A histidine on one strand of the target, a DUF2188 domain-containing protein from Saccharopolyspora, lay beneath the first binding loop of the starting nanobody. All structures and outcomes here were computed, and none has been tested experimentally.

Target sequence: MAERHVVRDHAEGTWKVVDASTGKTESRTRTQAGAIAEAADKARRTGGGDVVIHGFDGEVNEKRTVAPAT

Starting nanobody: QVQLVESGGGVVQPGRSLRLSCAASGFTGFTLNMGWYRQAPGKQRELVASIFSFSGRINYADSVKGRFTISRDNSKNTMYLQMNSLKPEDTAVYYCAKMVLGGGDVDTYWGQGTQVTVSS

Here is the predicted structure of the unmutated complex.
């Protein structure tokens, strides 16, 4: 089961989706909501998983568990 | 100064056990995962086992499932690898690694490695 982190990139002024296993950025968006949506979509399409959402300060604010597509 | 220090390697006969430790110090960013990797001479470094820091989910390479167990003690900032039923193909340098979120970039930190040799 996959785990993705939605994090702020302060230097770029963007939000990104990071794969917890590889540390690689899977996508980058202008808004946190956009990054959450992309992370959830990737999770749904790849067998489900968790999306861990960080705030501006880097603290974890929320976790969402995403079911795989039916 | 960040540091990862492995210990517990050695030379053992097939079928025996070893326990590796990886002590972490000086880290301040959010940890994505910690894991054990190994590299045999002439081969590429491969994942052995990992733990996702937030969820605690554990992943193993197929070649070690049922024989190796990864664990952690967060109060000591230490990760362990219990290696049972060791085989000659487990011979390698074992490295611990930590992936850390910095100010927007992910950095991977490695220890110096500890040698595990399984032979008669």
């Amino acid at each position: 089961m996959a785990e993705r982190h939605v994090v702020r990139d302060h230097a770029e002024g963007t939000w990104k989706v990071v794969d917890a296993s590889t540390g690689k950025t899977e996508s980058r968006t202008r808004t946190q909501a956009g990054a959450i949506a992309e992370a959830a979509d990737k999770a749904r399409r790849t067998g489900g998983g968790d999306v861990v959402i960080h705030g501006f300060d880097g603290e974890v604010n929320e976790k969402r568990t995403v079911a795989p597509a039916t | 100064q960040v540091q990862l220090v492995e210990s517990g390697g050695g030379v053992v006969q097939p079928g025996r056990s070893l326990r590796l430790s990886c002590a972490a110090s000086g880290f301040t960013g959010f940890t994505l995962n910690m894991g054990w990797y190994r590299q045999a001479p002439g081969k590429q470094r491969e994942l052995v086992a990992s733990i996702f820091s937030f969820s605690g989910r554990i992943n193993y390479a197929d070649s070690v499932k049922g024989r190796f167990t990864i664990s952690r003690d967060n109060s000591k900032n230490t990760m362990y690898l219990q290696m049972n039923s060791l085989k000659p193909e487990d011979t390698a340098v074992y490295y611990c690694a930590k992936m850390v979120l910095g100010g927007g970039d992910v950095d991977t930190y490695w220890g110096q490695g500890t040698q595990v040799t399984v032979s008669s």

Residues are numbered sequentially along each chain. The binder's CDR1 covered that histidine, His5, with Phe30 and Leu32, and reached the target's Ala20–Gly23 loop, as did CDR2 and CDR3. Each variant was compared with the best design so far, called the reference.

## Variant 1

Together, N33D and S55I greatly decreased the binder's predicted affinity. Binder Asn33 had hydrogen-bonded to the backbone of target Ala20 and Ser21, and binder Ser55 to target Glu3. Neither replacement side chain normally donates hydrogen bonds, a plausible cause, although the variant could not be placed reliably.

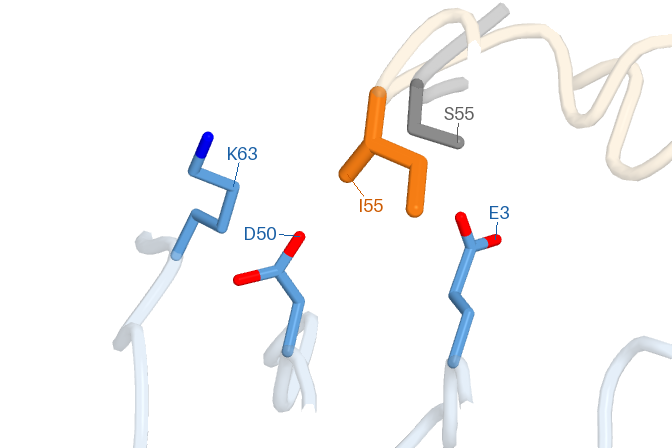
S55I, with the old side chain gray, the new one orange and target Glu3, Asp50 and Lys63 blue. The close-ups each come from a single predicted structure, whose polar contacts are dashed; the text counts only contacts that most of the models share.

## Variant 2

The modelled effect of L32Y with M99H was to reduce binding sharply. Binder Leu32 had rested on target His5, and binder Met99 on target Ser21 and Thr22. Rigid, more polar rings may have fitted poorly, but no dependable complex emerged to show it.

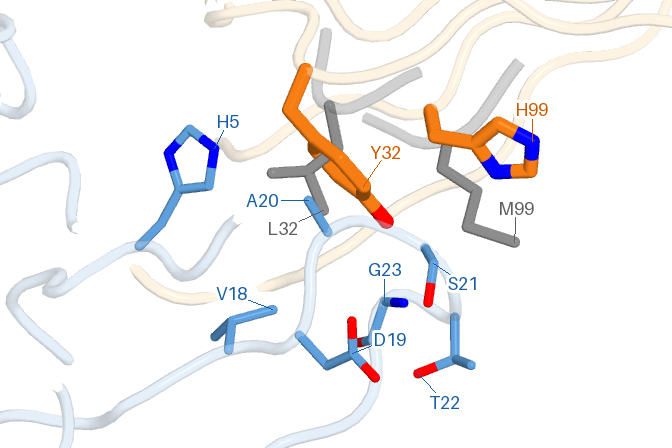
L32Y and M99H beside target His5, Ser21 and Thr22.

## Variant 3

With F52E and F54S, binding was predicted to deteriorate. Binder Glu52 kept the phenylalanine's contacts with target Ala20 and Ser21 but brought negative charge near Glu3 and Asp19. Binder Ser54 hydrogen-bonded to target Lys63, giving up packing on Val52 and Val60. Repulsion and lost hydrophobic contact could both have contributed.

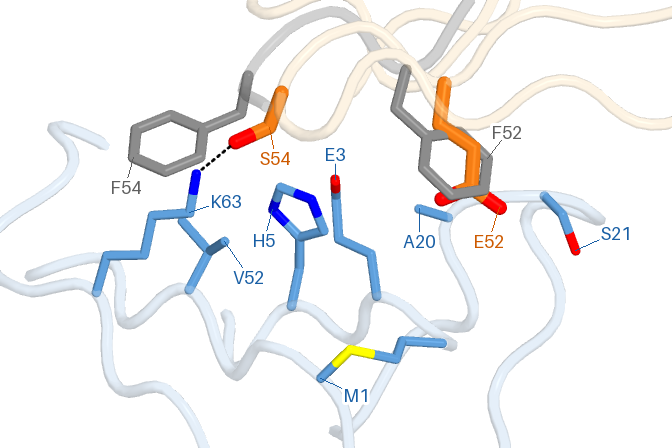
F52E and F54S near target Glu3, Ala20, Val52 and Lys63.

## Variant 4

L32T and G104Y pushed predicted binding far downward, leaving no trustworthy pose. Threonine offered less surface than leucine for covering target His5. Tyrosine may have crowded CDR3, where the Gly104 backbone had bonded to target Lys16.

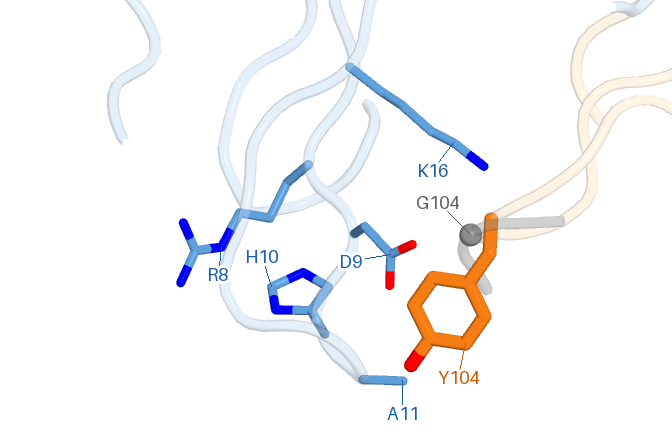
G104Y with target Arg8, His10 and Lys16.

## Variant 5

The M99I swap increased predicted affinity, and this variant became the reference. Binder Ile99 touched only target Thr22, where methionine had also reached Ser21, while binder Val106 gained contact with target Val18. The shorter, branched side chain may have let CDR3 settle closer.

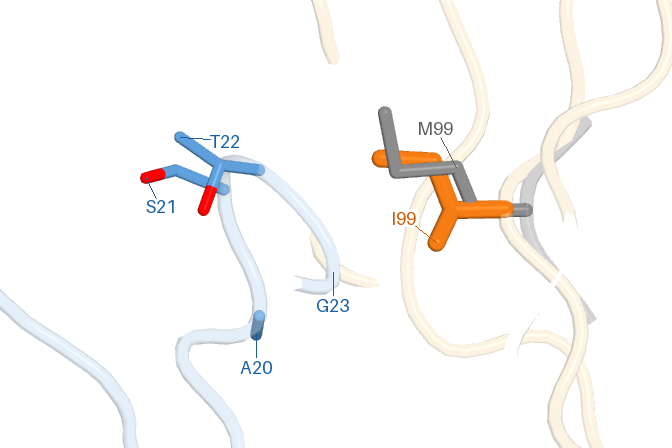
M99I against target Ala20 through Gly23.

## Variant 6

Relative to the new reference, L32F with F54M reduced computed binding. Binder Phe32 extended beyond target His5 to Val7, Val18 and Ala20, but binder Asn33 lost its bond to that alanine. Binder Met54 kept target Val60 and lost Val52 and Lys63. The added packing apparently did not repay these losses.

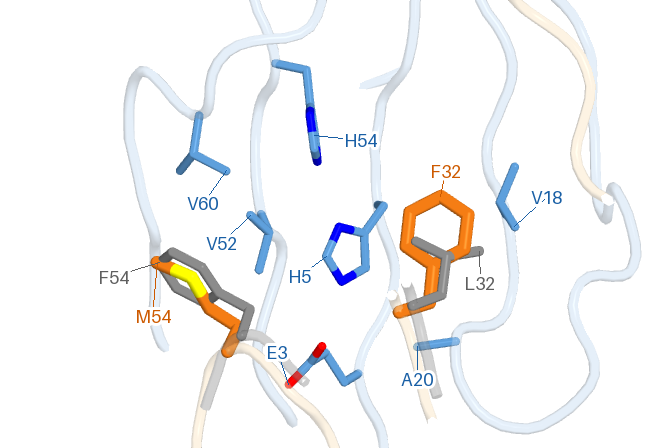
L32F and F54M among target His5, Val18, Ala20, Val52 and Val60.

## Variant 7

For N33S with F52R, binding was expected to weaken. Binder Ser33 preserved the bond to target Ala20, whereas binder Arg52 traded packing on target Glu3, Ala20 and Ser21 for a bond to the Met1 backbone. Lost packing was a plausible cause, though neither swap was tested alone.

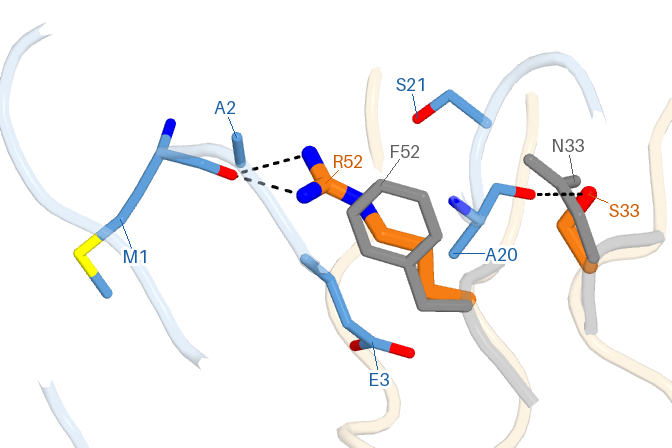
N33S and F52R near target Met1, Glu3 and Ala20.

## Variant 8

N33M and F54H moved modelled binding downward. Binder Met33 lay against target Ser21 without asparagine's bond to Ala20. Binder His54 retained target Val52, Val60 and Lys63 with a more polar ring, and binder Phe30 slipped off target His5. Any of these changes could have mattered.

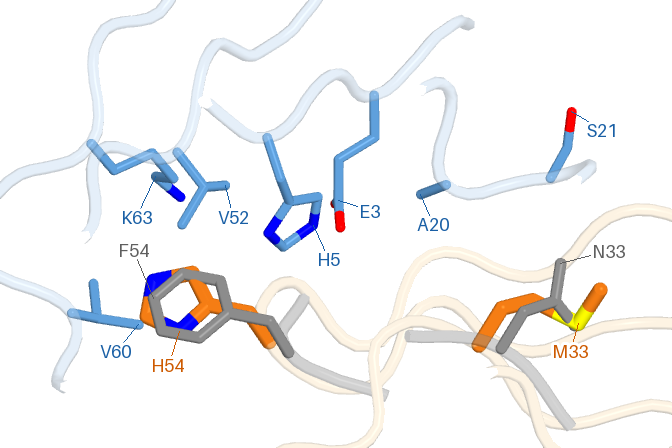
N33M and F54H with target Ala20, Ser21, Val52, Val60 and Lys63.

## Variant 9

Combining N33D and F52R greatly decreased predicted affinity. Binder Asp33 lost the hydrogen bond and only grazed target Ala20, while binder Arg52 packed against target Glu3 and Ser21 alone. Variant 7 differed only in having serine at position 33 and suffered less, suggesting that the target backbone favored a hydrogen-bond donor there.

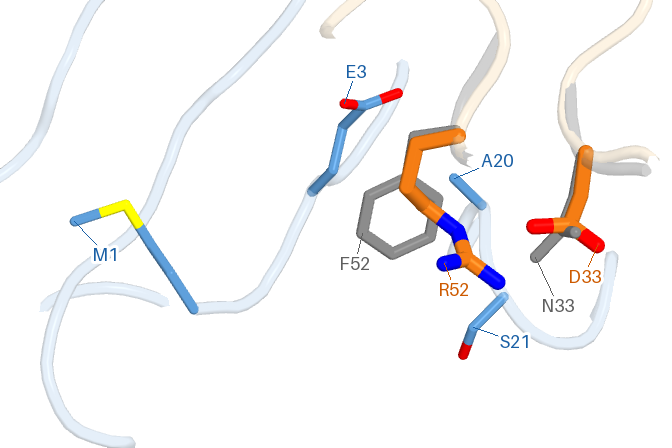
N33D and F52R beside target Glu3, Ala20 and Ser21.

## Variant 10

The computed effect of M34I with G102R was to improve binding, and both swaps entered the reference. Neither binder position touched the target consistently before or after, so the contacts did not explain the gain.

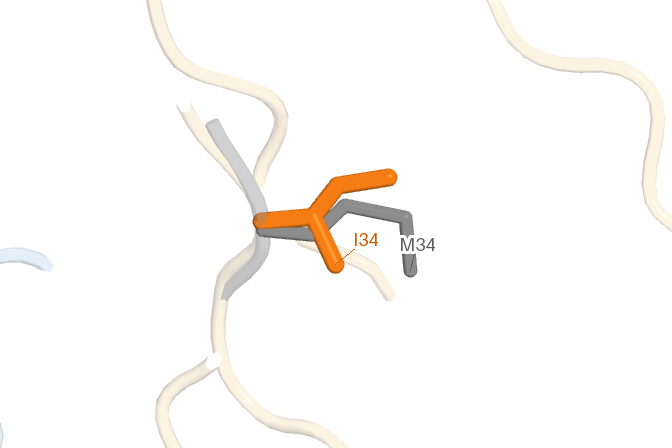
M34I, with no target residue near enough to draw.

## Variant 11

With F52R and F54R, predicted binding deteriorated severely. Binder Arg52 bonded to the target's Met1 backbone and kept Glu3 but left Ala20 and Ser21. Binder Arg54 retained only target Val52, and binder Asn33 lost its backbone partner. Flexible, charged side chains seemed poor substitutes for the two hydrophobic rings.

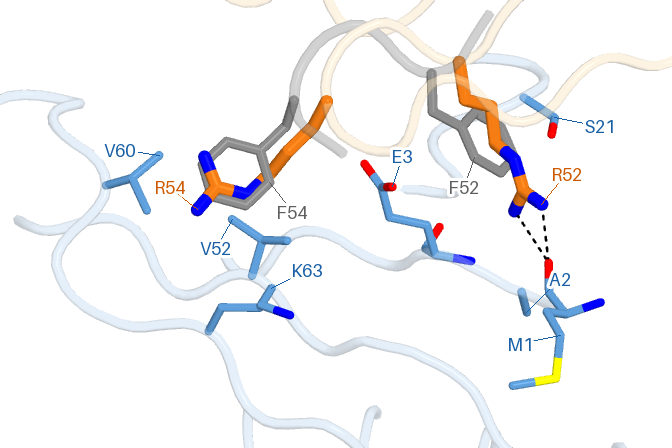
F52R and F54R near target Met1, Glu3, Val52 and Lys63.

## Variant 12

F52E alone pushed predicted binding downward. Binder Glu52 still touched target Ala20 but lost Ser21 and set its charge beside Glu3. A new backbone hydrogen bond between binder Ser55 and target Glu3 did not compensate, suggesting that an acid was ill suited to this spot.

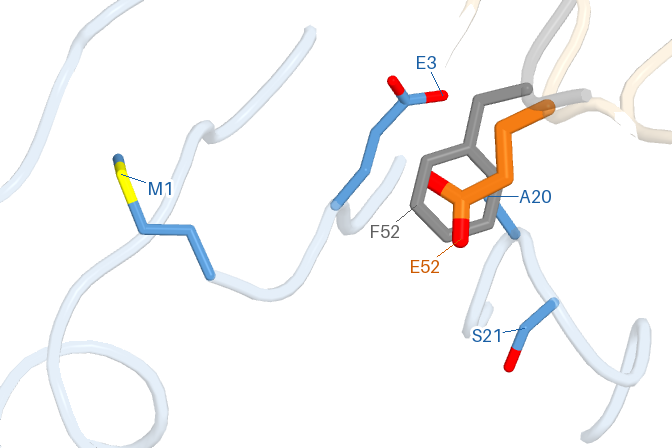
F52E with target Glu3, Ala20 and Ser21.

## Variant 13

R57S and I99S together caused a large decrease in modelled affinity. In the reference, binder Arg57 packed against target Met1 and formed a salt bridge with Asp50, while binder Ile99 covered target Thr22. Neither serine maintained contact, probably being too short, and binder Val106 lost target Val18.

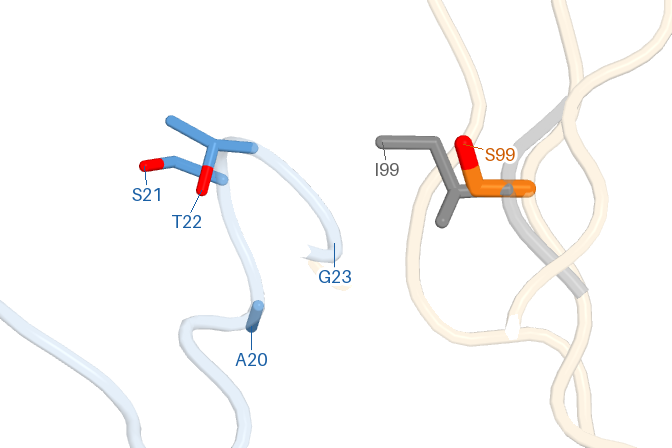
I99S beside target Ala20 through Gly23.

## Variant 14

Compared with the reference, F52L with R57P reduced predicted binding. Binder Leu52 kept target Ala20 and Ser21 but lost Glu3, and binder Pro57 made neither of arginine's contacts. These losses apparently outweighed new backbone hydrogen bonds linking binder Asn33 and Ser55 to target Ser21 and Glu3, respectively.

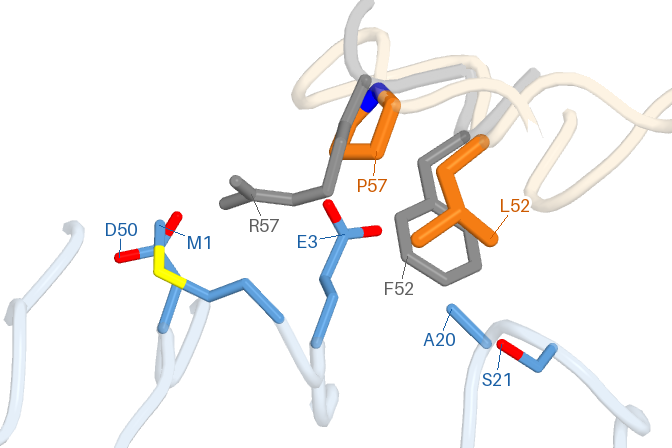
F52L and R57P near target Met1, Glu3, Ala20 and Asp50.

## Variant 15

For F52L with L101I, binding was predicted to improve, and both swaps were carried forward. Binder Leu52 kept target Glu3 and Ala20 but left Ser21, whose backbone bonded to binder Asn33. Binder Ile101 held target Val7, as leucine had, while binder Gly103 and Gly104 gained backbone-to-backbone bonds with target His10 and Arg8, respectively. This pairing may explain the gain, which could not be assigned to either swap.

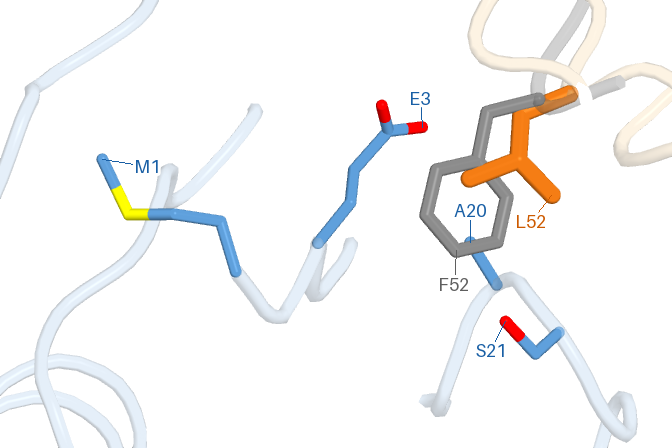
F52L with target Met1, Glu3, Ala20 and Ser21.

## Variant 16

L32Q and S55D drove computed binding steeply downward, with no reliable placement of the binder. Its Leu32 had covered target His5 and Ala20, and its Ser55 had bonded to target Glu3. Glutamine may have spoiled the packing, and aspartate may have repelled the glutamate.

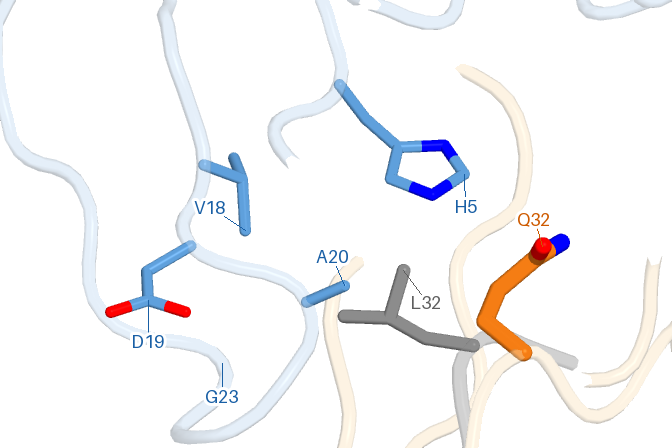
L32Q among target His5, Val18 and Ala20.

## Variant 17

The single G104L swap greatly decreased predicted affinity. Binder Leu104 leaned on target His10 and Ala11 but lost glycine's backbone bonds to Arg8 and Lys16. Binder Gly103 also lost its bond to target His10. The added side chain probably displaced the loop, a cost not offset by separating binder Asp105 from the like-charged target Asp9.

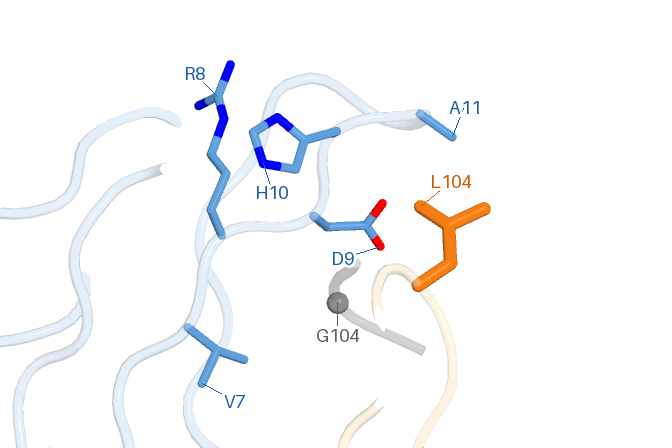
G104L beside target Arg8, Asp9, His10 and Ala11.

## The resulting design

Variant 15 was the best overall, carrying M34I, F52L, M99I, L101I and G102R. It was predicted to bind far better than the starting nanobody.

Final sequence: QVQLVESGGGVVQPGRSLRLSCAASGFTGFTLNIGWYRQAPGKQRELVASILSFSGRINYADSVKGRFTISRDNSKNTMYLQMNSLKPEDTAVYYCAKIVIRGGDVDTYWGQGTQVTVSS

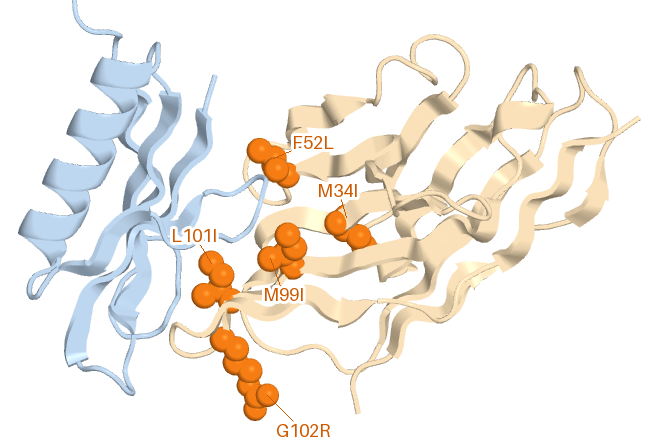
The final complex, with the target pale blue, the binder pale orange and side chains changed from the start as orange spheres.

The predictions favored hydrophobic cover from the binder: Phe30 and Leu32 over target His5, Phe54 against target Val52 and Val60, and leucine or phenylalanine at 52 beside target Ala20. In CDR3, Ile99 suited target Thr22, with Ile101 on target Val7 and Val106 on target Val18. The binder's Ile34 and Arg102 helped as a pair, without steady contact.

The favored polar contacts were a donor at binder position 33 for the target's Ala20–Ser21 backbone, binder Ser55 for target Glu3, and binder Arg57 near target Met1. Glycine at binder position 104 appeared necessary for close backbone pairing.

Single swaps argued against an acid at binder position 52 and bulk at 104. Less directly, paired swaps argued against acids at 33 or 55, arginine at 52, serine at 99, and replacing Leu32, Phe54 or Arg57.